Shaping an antibody to a phage tail assembly chaperone

The target is a phage tail assembly chaperone from Paracoccaceae, or possibly one domain of it. The site spans strands, short helical stretches and a loop rich in acidic residues. The binder is an antibody Fv. Every complex described here is a model, and every binding outcome is a prediction drawn from such models rather than a measurement.

Target sequence: MLKIIKNPTFKTSVRVFVPVDNGQTEQTFTVEFRALTRSEAASFDAVSAEGADEFLRRIVVGWEGAVDSDGDAFEYSAANLDTLIDIPFVRQALTTAYFSATSGVKAAKRGN

Starting antibody: VH: QVQLQQSGPELVRPGASVKMSCKASGYTFNVLLMHWVKQRPGQALEWIGMINPYNGGATLNQKFRGKATLNVDKSSNTAYMQLSSLTSEDSAVYYCARKYFGIYYWGQGTTLTVSS VL: DIQMTQSPASLSASVGETVTITCRASENIGNVLTWYQQKQGKSPQLLVYNADLLEEGVPSRFSGSGSGTQFSLKINSLQPEDFGGYFCQHQYRNTTTFGGGTKLEVK

Modelled complex:
Amino acid sequence: MLKIIKNPTFKTSVRVFVPVDNGQTEQTFTVEFRALTRSEAASFDAVSAEGADEFLRRIVVGWEGAVDSDGDAFEYSAANLDTLIDIPFVRQALTTAYFSATSGVKAAKRGN
Amino acid sequence: QVQLQQSGPELVRPGASVKMSCKASGYTFNVLLMHWVKQRPGQALEWIGMINPYNGGATLNQKFRGKATLNVDKSSNTAYMQLSSLTSEDSAVYYCARKYFGIYYWGQGTTLTVSS
Amino acid sequence: DIQMTQSPASLSASVGETVTITCRASENIGNVLTWYQQKQGKSPQLLVYNADLLEEGVPSRFSGSGSGTQFSLKINSLQPEDFGGYFCQHQYRNTTTFGGGTKLEVK
């Protein structure tokens, strides 16, 4: 049975591939996303930096498991979100996790 | 399933100190910050500060420096707040709260009455 | 520091009316604003988070709106159990700021 929820929220593990000497290392944290409808998503200018930032601010509604350089909790806030989306490999990880979760890729398995 | 159980009401005299507790259950105590909040009767909430249960590091609102001291005991999953040099302005309900995905989950509150 | 200005401080209304409470931030805070209900003598209860996301179990007559610096909580068709206190909350960096609160009283 499908229950219609226009903008459901969901939590997913976000895999961040952090640059290191001779490669990358994987780190993870759990992010809560707000799913947008196609028309809502289309209202953002995904080509501009400002539009991409606005999109990420709209879809990221919480997280757990982030720490700062001192090892202290890096709590969800507007300022800390702006810090994360300014880091290229973090913004890529957020974008990838969101679209992977909302596209049905997990449910549909690549079989075509 | 997460519970924050705070210690019972306190009646104390001006100039004394009081220590109140907040026992956590239903989550891993040392991974989430513990926040403390003051509310005088009929007044807005005031953020006192927060403590990292893993390393004991605390951040206090400047207004409460010298008034409040935050501690944790990891073996009992309990956070503590001590208030010193009590005056009638310290009469309030005090809440502990932890944050989970940006949302506060509150204890039931501890009522402190400072009376001569 | 970000300041939160909540208005009105008190509001009288009748059952069945629609009311709106506002919070204004001194700086752009995006969508990161939370609304709580607090009955007298009780701890706060979550209503709306991230400006407009309704918590599970909260009646649909509650709704949040706004972004940037201006935010509203709307209660359609007030019920007797809706009278009480309401406040907004924002965390900026490592500090938390609460709105001054609104007492919603029966007329």

Numbering runs sequentially along each chain. Antibody residues are marked heavy or light; unmarked residues belong to the target. Each round builds on the best design so far and is compared with it.

1. Heavy K99N and light D52Q/Q91Y come first. Heavy K99 rests against E75, light Q91 hydrogen-bonds to it, and light D52 forms salt bridges with R34 and R58. The set is predicted to be very harmful and is dropped. No reliable complex emerges, perhaps because the swaps remove complementary charges on both chains.

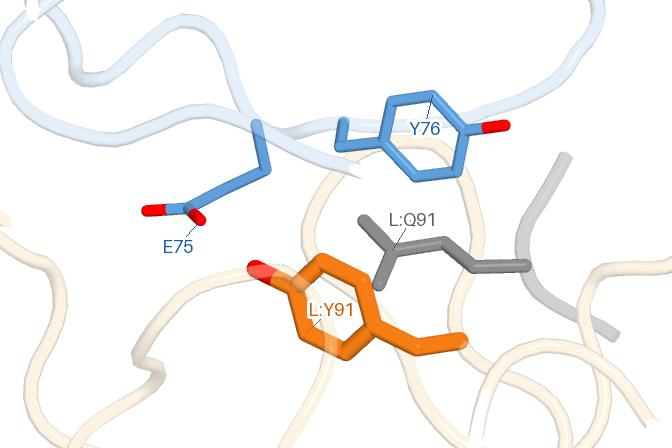
Light Q91Y beside E75 and Y76, with the old side chain gray, the new one orange and target residues blue, as in all close-ups. These views use one predicted model apiece and draw its polar contacts as dashes; a bond that most other predictions lack is treated as absent in the text.

2. Heavy L33Q/F101L is combined with light V32Y. Heavy L33 lies against A73 and E75, and light V32 against Y76, S77 and A78. Heavy F101 covers K11, T30, E32 and G62 to E64. The predicted harm is severe, and the starting design stays. With no trustworthy placement of the antibody, the loss cannot be assigned to one swap.

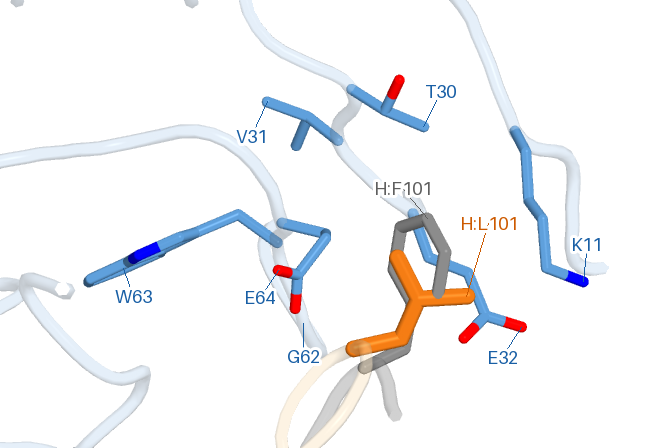
Heavy F101L with K11, T30, V31, E32, G62, W63 and E64.

3. Heavy F101L/G102E alters the same phenylalanine and the glycine after it, which grazes E64 and Y76. This pair is predicted to be very harmful too, and is discarded. The docking is uncertain, but a new carboxylate near E64 could be repelled, and leucine offers less surface than the ring.

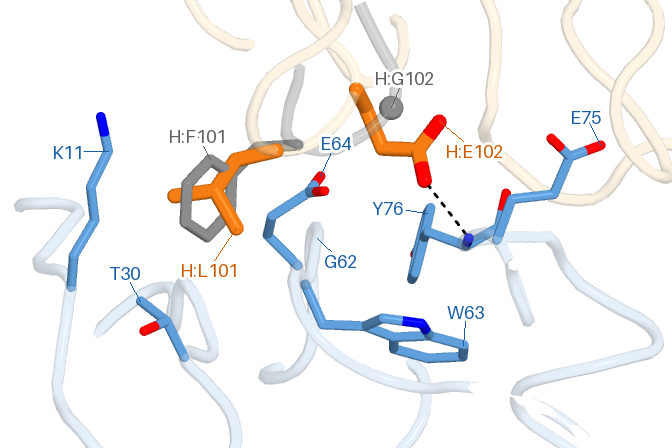
Heavy F101L/G102E with K11, T30, G62, W63, E64, E75 and Y76.

4. Light N31Y replaces an asparagine that only brushes R57 and R58. The swap is predicted to be helpful and is carried forward. Tyrosine settles against both arginines, and light L53 gains contact with N7. An aromatic face suits arginine's flat, charged end, which probably explains the gain.

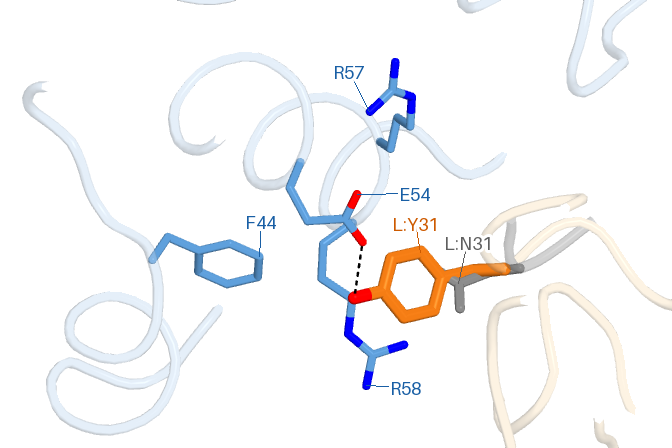
Light N31Y with F44, E54, R57 and R58.

5. Heavy G102Y puts a ring where glycine skims Y76. The prediction is that it is harmful, so glycine stays. The tyrosine does meet Y76, but light L53 loses N7, suggesting that so much bulk shifts the antibody on the site.

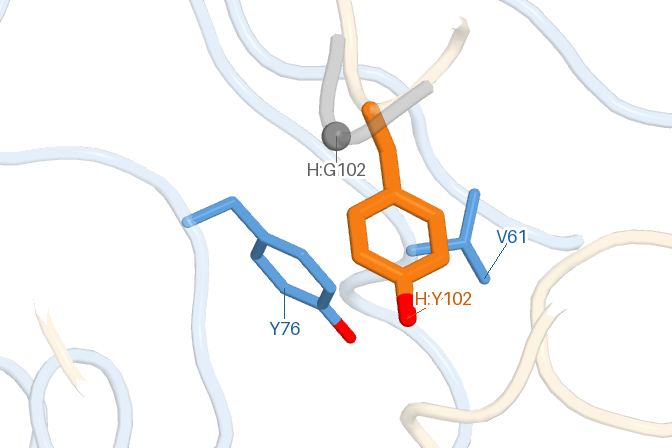
Heavy G102Y near V61 and Y76.

6. Heavy N55T accompanies light V32A/Y92A. Heavy N55 hydrogen-bonds to D72, light V32 contacts Y76 to A78, and light Y92 leans on A79. Together the swaps are predicted to be helpful, and all are kept. Threonine preserves the D72 bond, while the backbone of light Q91 and A92 now bonds to that of A78 and A79. Heavy K99 reaches the Y76 backbone and light N94 bonds to N80, although light Y31 loses R57 and side-chain bonds to E75 and Y76 lapse. Smaller side chains plausibly let the backbones approach, but no swap is tested alone.

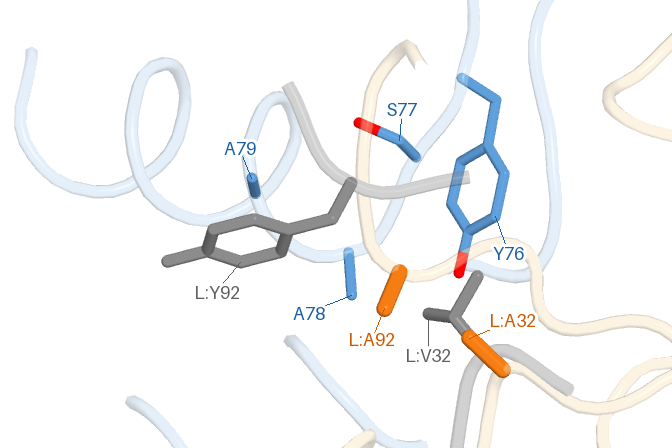
Light V32A/Y92A with Y76, S77, A78 and A79.

7. Light A32V/N94H changes an alanine that just reaches A78 and the asparagine bonded to N80. The pair is predicted to be harmful and is set aside. Valine presses on Y76 and A78, histidine finds no lasting partner, and the backbone bonds of light Q91 to A78, light A92 to A79 and heavy K99 to Y76 disappear. This fits the idea that valine holds the chains apart, though the lost N80 bond may also matter.

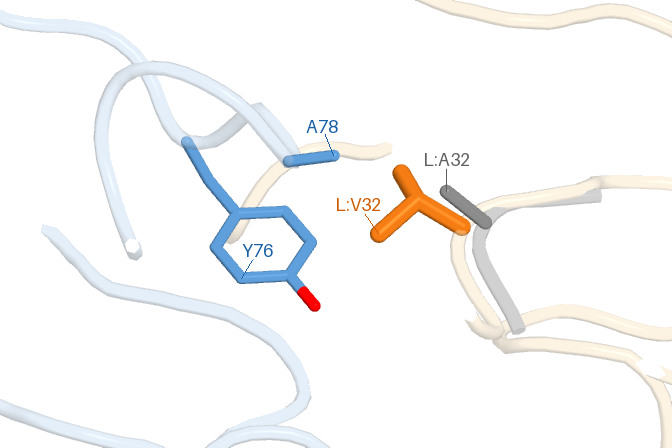
Light A32V beside Y76 and A78.

8. Heavy M50K/F101I changes a methionine at the fringe of E75 and the phenylalanine spread over the strands. Predicted to be harmless but no improvement, the pair is not adopted. Lysine forms a salt bridge with E75, whereas isoleucine retains only K11, G62 and W63 and loses the backbone bond to E64. A gain may be offsetting a loss; evidently the ring is not indispensable in this setting.

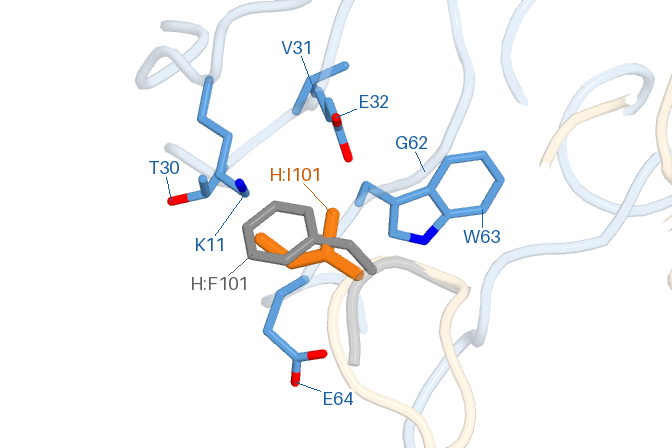
Heavy F101I with K11, T30, V31, E32, G62, W63 and E64.

9. Light Y31I replaces the tyrosine now lying against R58. This single swap is predicted to be very harmful, and tyrosine stays. Isoleucine still touches R58, but light Y49, N50 and L53 lose contacts with E32, R34 and N7 as new hydrogen bonds form elsewhere. A branched aliphatic group seems a poor substitute for a ring against arginine.

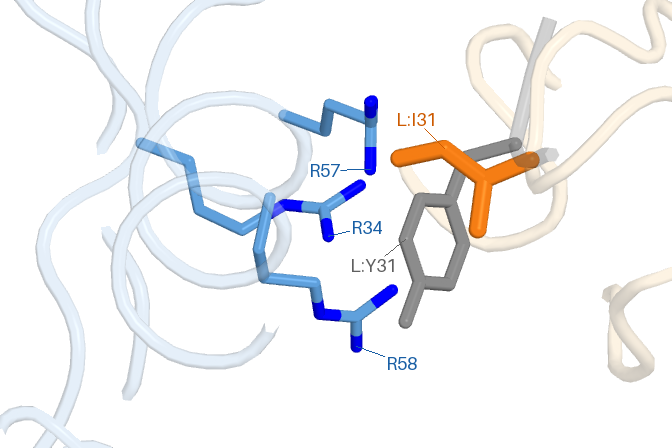
Light Y31I with R34, R57 and R58.

10. Heavy N52D joins light A92S/N94T. Heavy N52 hydrogen-bonds to D72, light A92 to the backbone of A78 and A79, and light N94 to N80. The combination is rejected, being predicted to be very harmful. It yields no dependable complex. Aspartate facing D72 is a likely source of repulsion, though the light swaps may contribute.

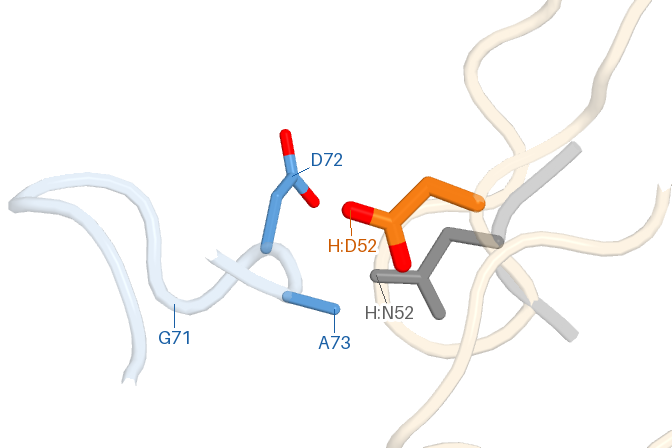
Heavy N52D, laid onto the earlier design's pose, with G71, D72 and A73.

11. Heavy Y100F and light L53D alter a tyrosine resting on E64 and a leucine nestled among N7, T9, R34 and V61. Large harm is predicted, and neither is kept. The model cannot place this antibody with confidence. Burying a charge beside V61 could be costly, but the missing hydroxyl is not separately tested.

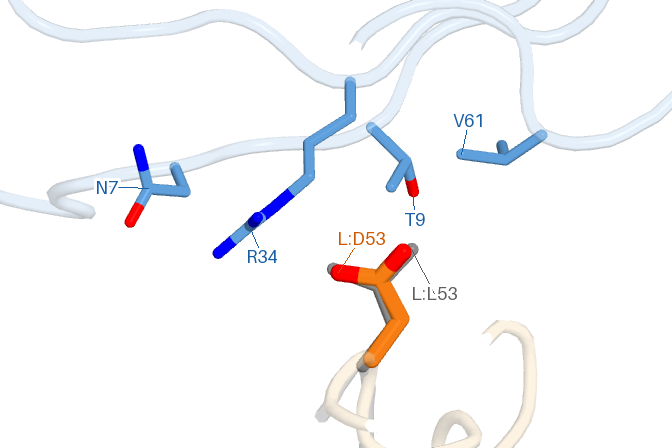
Light L53D among N7, T9, R34 and V61.

12. Heavy Y54N/G102A changes a tyrosine with no persistent target contact and the glycine bordering W63 and Y76. The pair is predicted to be helpful and becomes the best design so far. Alanine fits against Y76, light Y31 regains R57, and the asparagine remains unengaged. A methyl group may fill a space too small for the tyrosine of round 5, although an indirect effect of heavy Y54N remains possible.

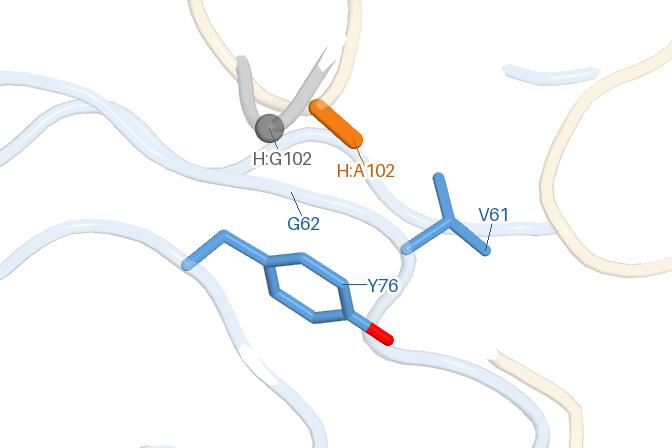
Heavy G102A with V61, G62 and Y76.

13. Heavy Y100P comes with light I29F/D52E. Heavy Y100 contacts E64, light I29 grazes A78, and light D52 pairs with R34 and R58. These swaps are predicted to be very harmful and are abandoned. Glutamate keeps the salt bridges and phenylalanine remains marginal, but proline scarcely reaches E64, and heavy F101 loses V31 and its backbone bond to E64. Proline may distort the heavy loop.

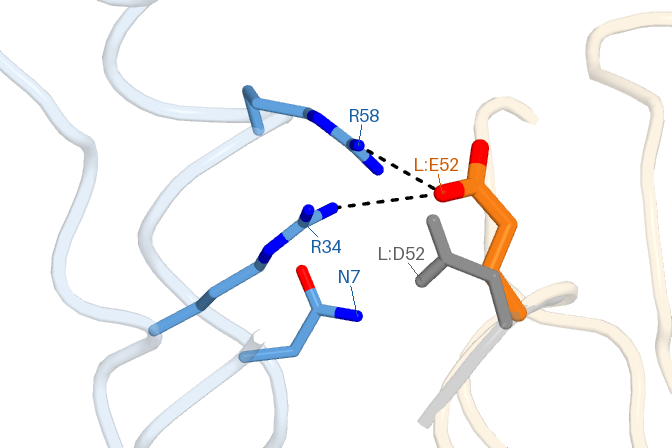
Light D52E with N7, R34 and R58.

14. Light Y31E puts an acid in place of the ring against R57 and R58. It is predicted to be harmful, so tyrosine remains. Glutamate forms salt bridges with R34 and R58, but R57 is released and light N50 trades its R34 bond for one to Y76. Charge pairing apparently cannot replace the ring, perhaps because light D52 already serves those arginines.

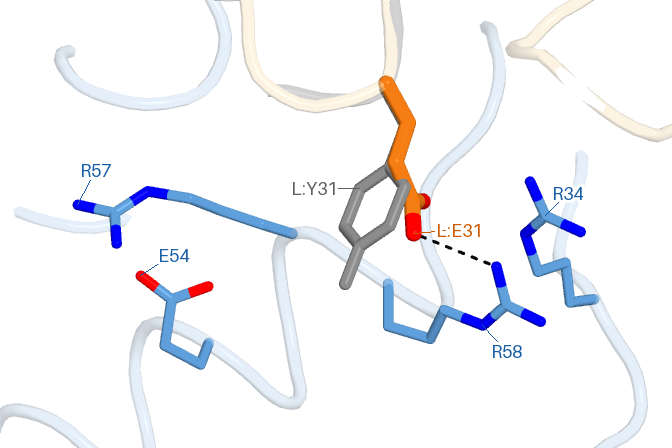
Light Y31E with R34, E54, R57 and R58.

15. Heavy H35N/N54S changes a histidine hydrogen-bonded to E75 and an asparagine without a regular partner. The pair is predicted to be very harmful and goes no further. Neither new residue holds the target, heavy K99 slides from E75 toward Y76, and heavy A102 loses Y76. The shorter side chain at heavy 35 probably cannot reach E75.

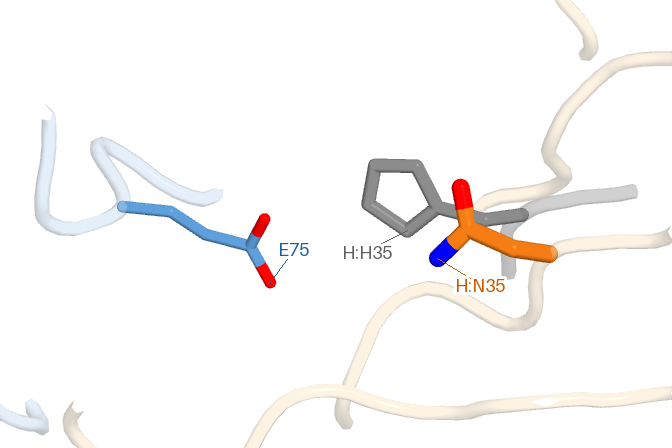
Heavy H35N near E75.

16. Light N50D alters a residue that touches V61 and hydrogen-bonds to R34 through side chain and backbone. The predicted effect is very harmful, and asparagine is retained. Aspartate keeps V61 but bonds to Y76 instead of R34, while light L53 loses N7. Despite the nearby arginine, this partly covered position seems to prefer a neutral amide.

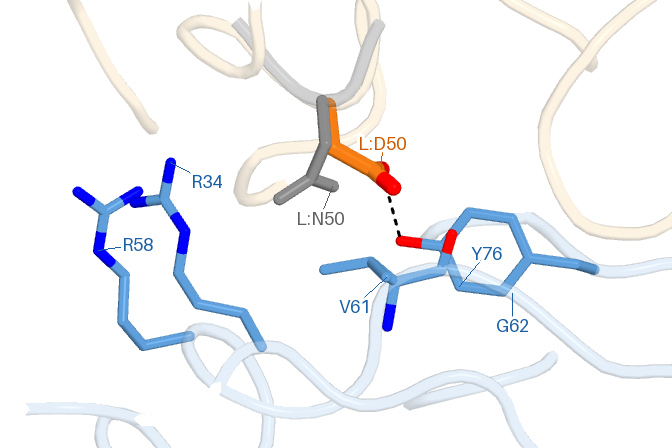
Light N50D with R34, R58, V61, G62 and Y76.

17. Heavy H35R is combined with light Y31F/Y49N. Heavy H35 bonds to E75, light Y31 lies against R57 and R58, and light Y49 touches and bonds to E32. The set is predicted to be harmful and is not taken up. Arginine forms a salt bridge with E75, but phenylalanine holds only R58, asparagine loses E32, and heavy L33 and F101 shed contacts. These losses presumably outweigh the new charge pair.

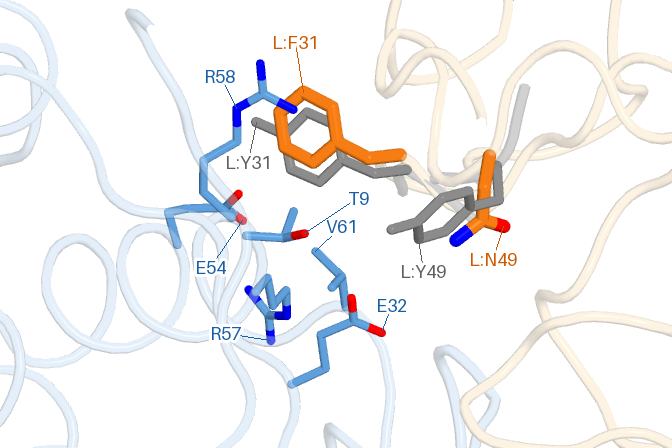
Light Y31F/Y49N with T9, E32, E54, R57, R58 and V61.

The best design overall comes from round 12. It carries heavy Y54N/N55T/G102A and light N31Y/V32A/Y92A, and is predicted to bind far better than the start, with a confidently modeled interface.

Final antibody: VH: QVQLQQSGPELVRPGASVKMSCKASGYTFNVLLMHWVKQRPGQALEWIGMINPNTGGATLNQKFRGKATLNVDKSSNTAYMQLSSLTSEDSAVYYCARKYFAIYYWGQGTTLTVSS VL: DIQMTQSPASLSASVGETVTITCRASENIGYALTWYQQKQGKSPQLLVYNADLLEEGVPSRFSGSGSGTQFSLKINSLQPEDFGGYFCQHQARNTTTFGGGTKLEVK

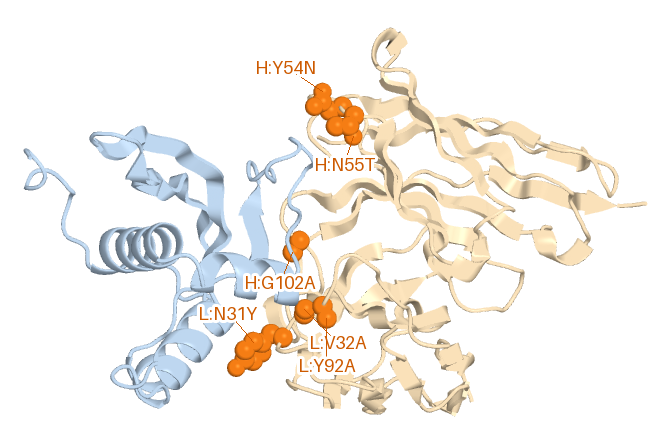
The whole final complex, with the target pale blue, the antibody pale orange and side chains that differ from the start as orange spheres.

The predictions favor a binder that meets the acidic loop with donors and positive charge: heavy N52 and T55 at D72, and heavy H35 and K99 at E75. On the strands, they favor broad hydrophobic cover from heavy F101, with heavy Y100 at E64, light Y49 at E32 and light L53 by V61. The arginines are best served by tyrosine at light 31, an acid at light 52 and a neutral amide at light 50. Near Y76 to A79, the favored designs have alanine at heavy 102 and at light 32 and 92, apparently leaving room for backbone hydrogen bonds.

The predictions argue against bulk in those tight spaces and against replacing light Y31 or putting an acid at light 50. With less certainty, since these swaps come in combinations, they also disfavor acids at heavy 52, heavy 102 or light 53, proline at heavy 100 and a shorter side chain at heavy 35.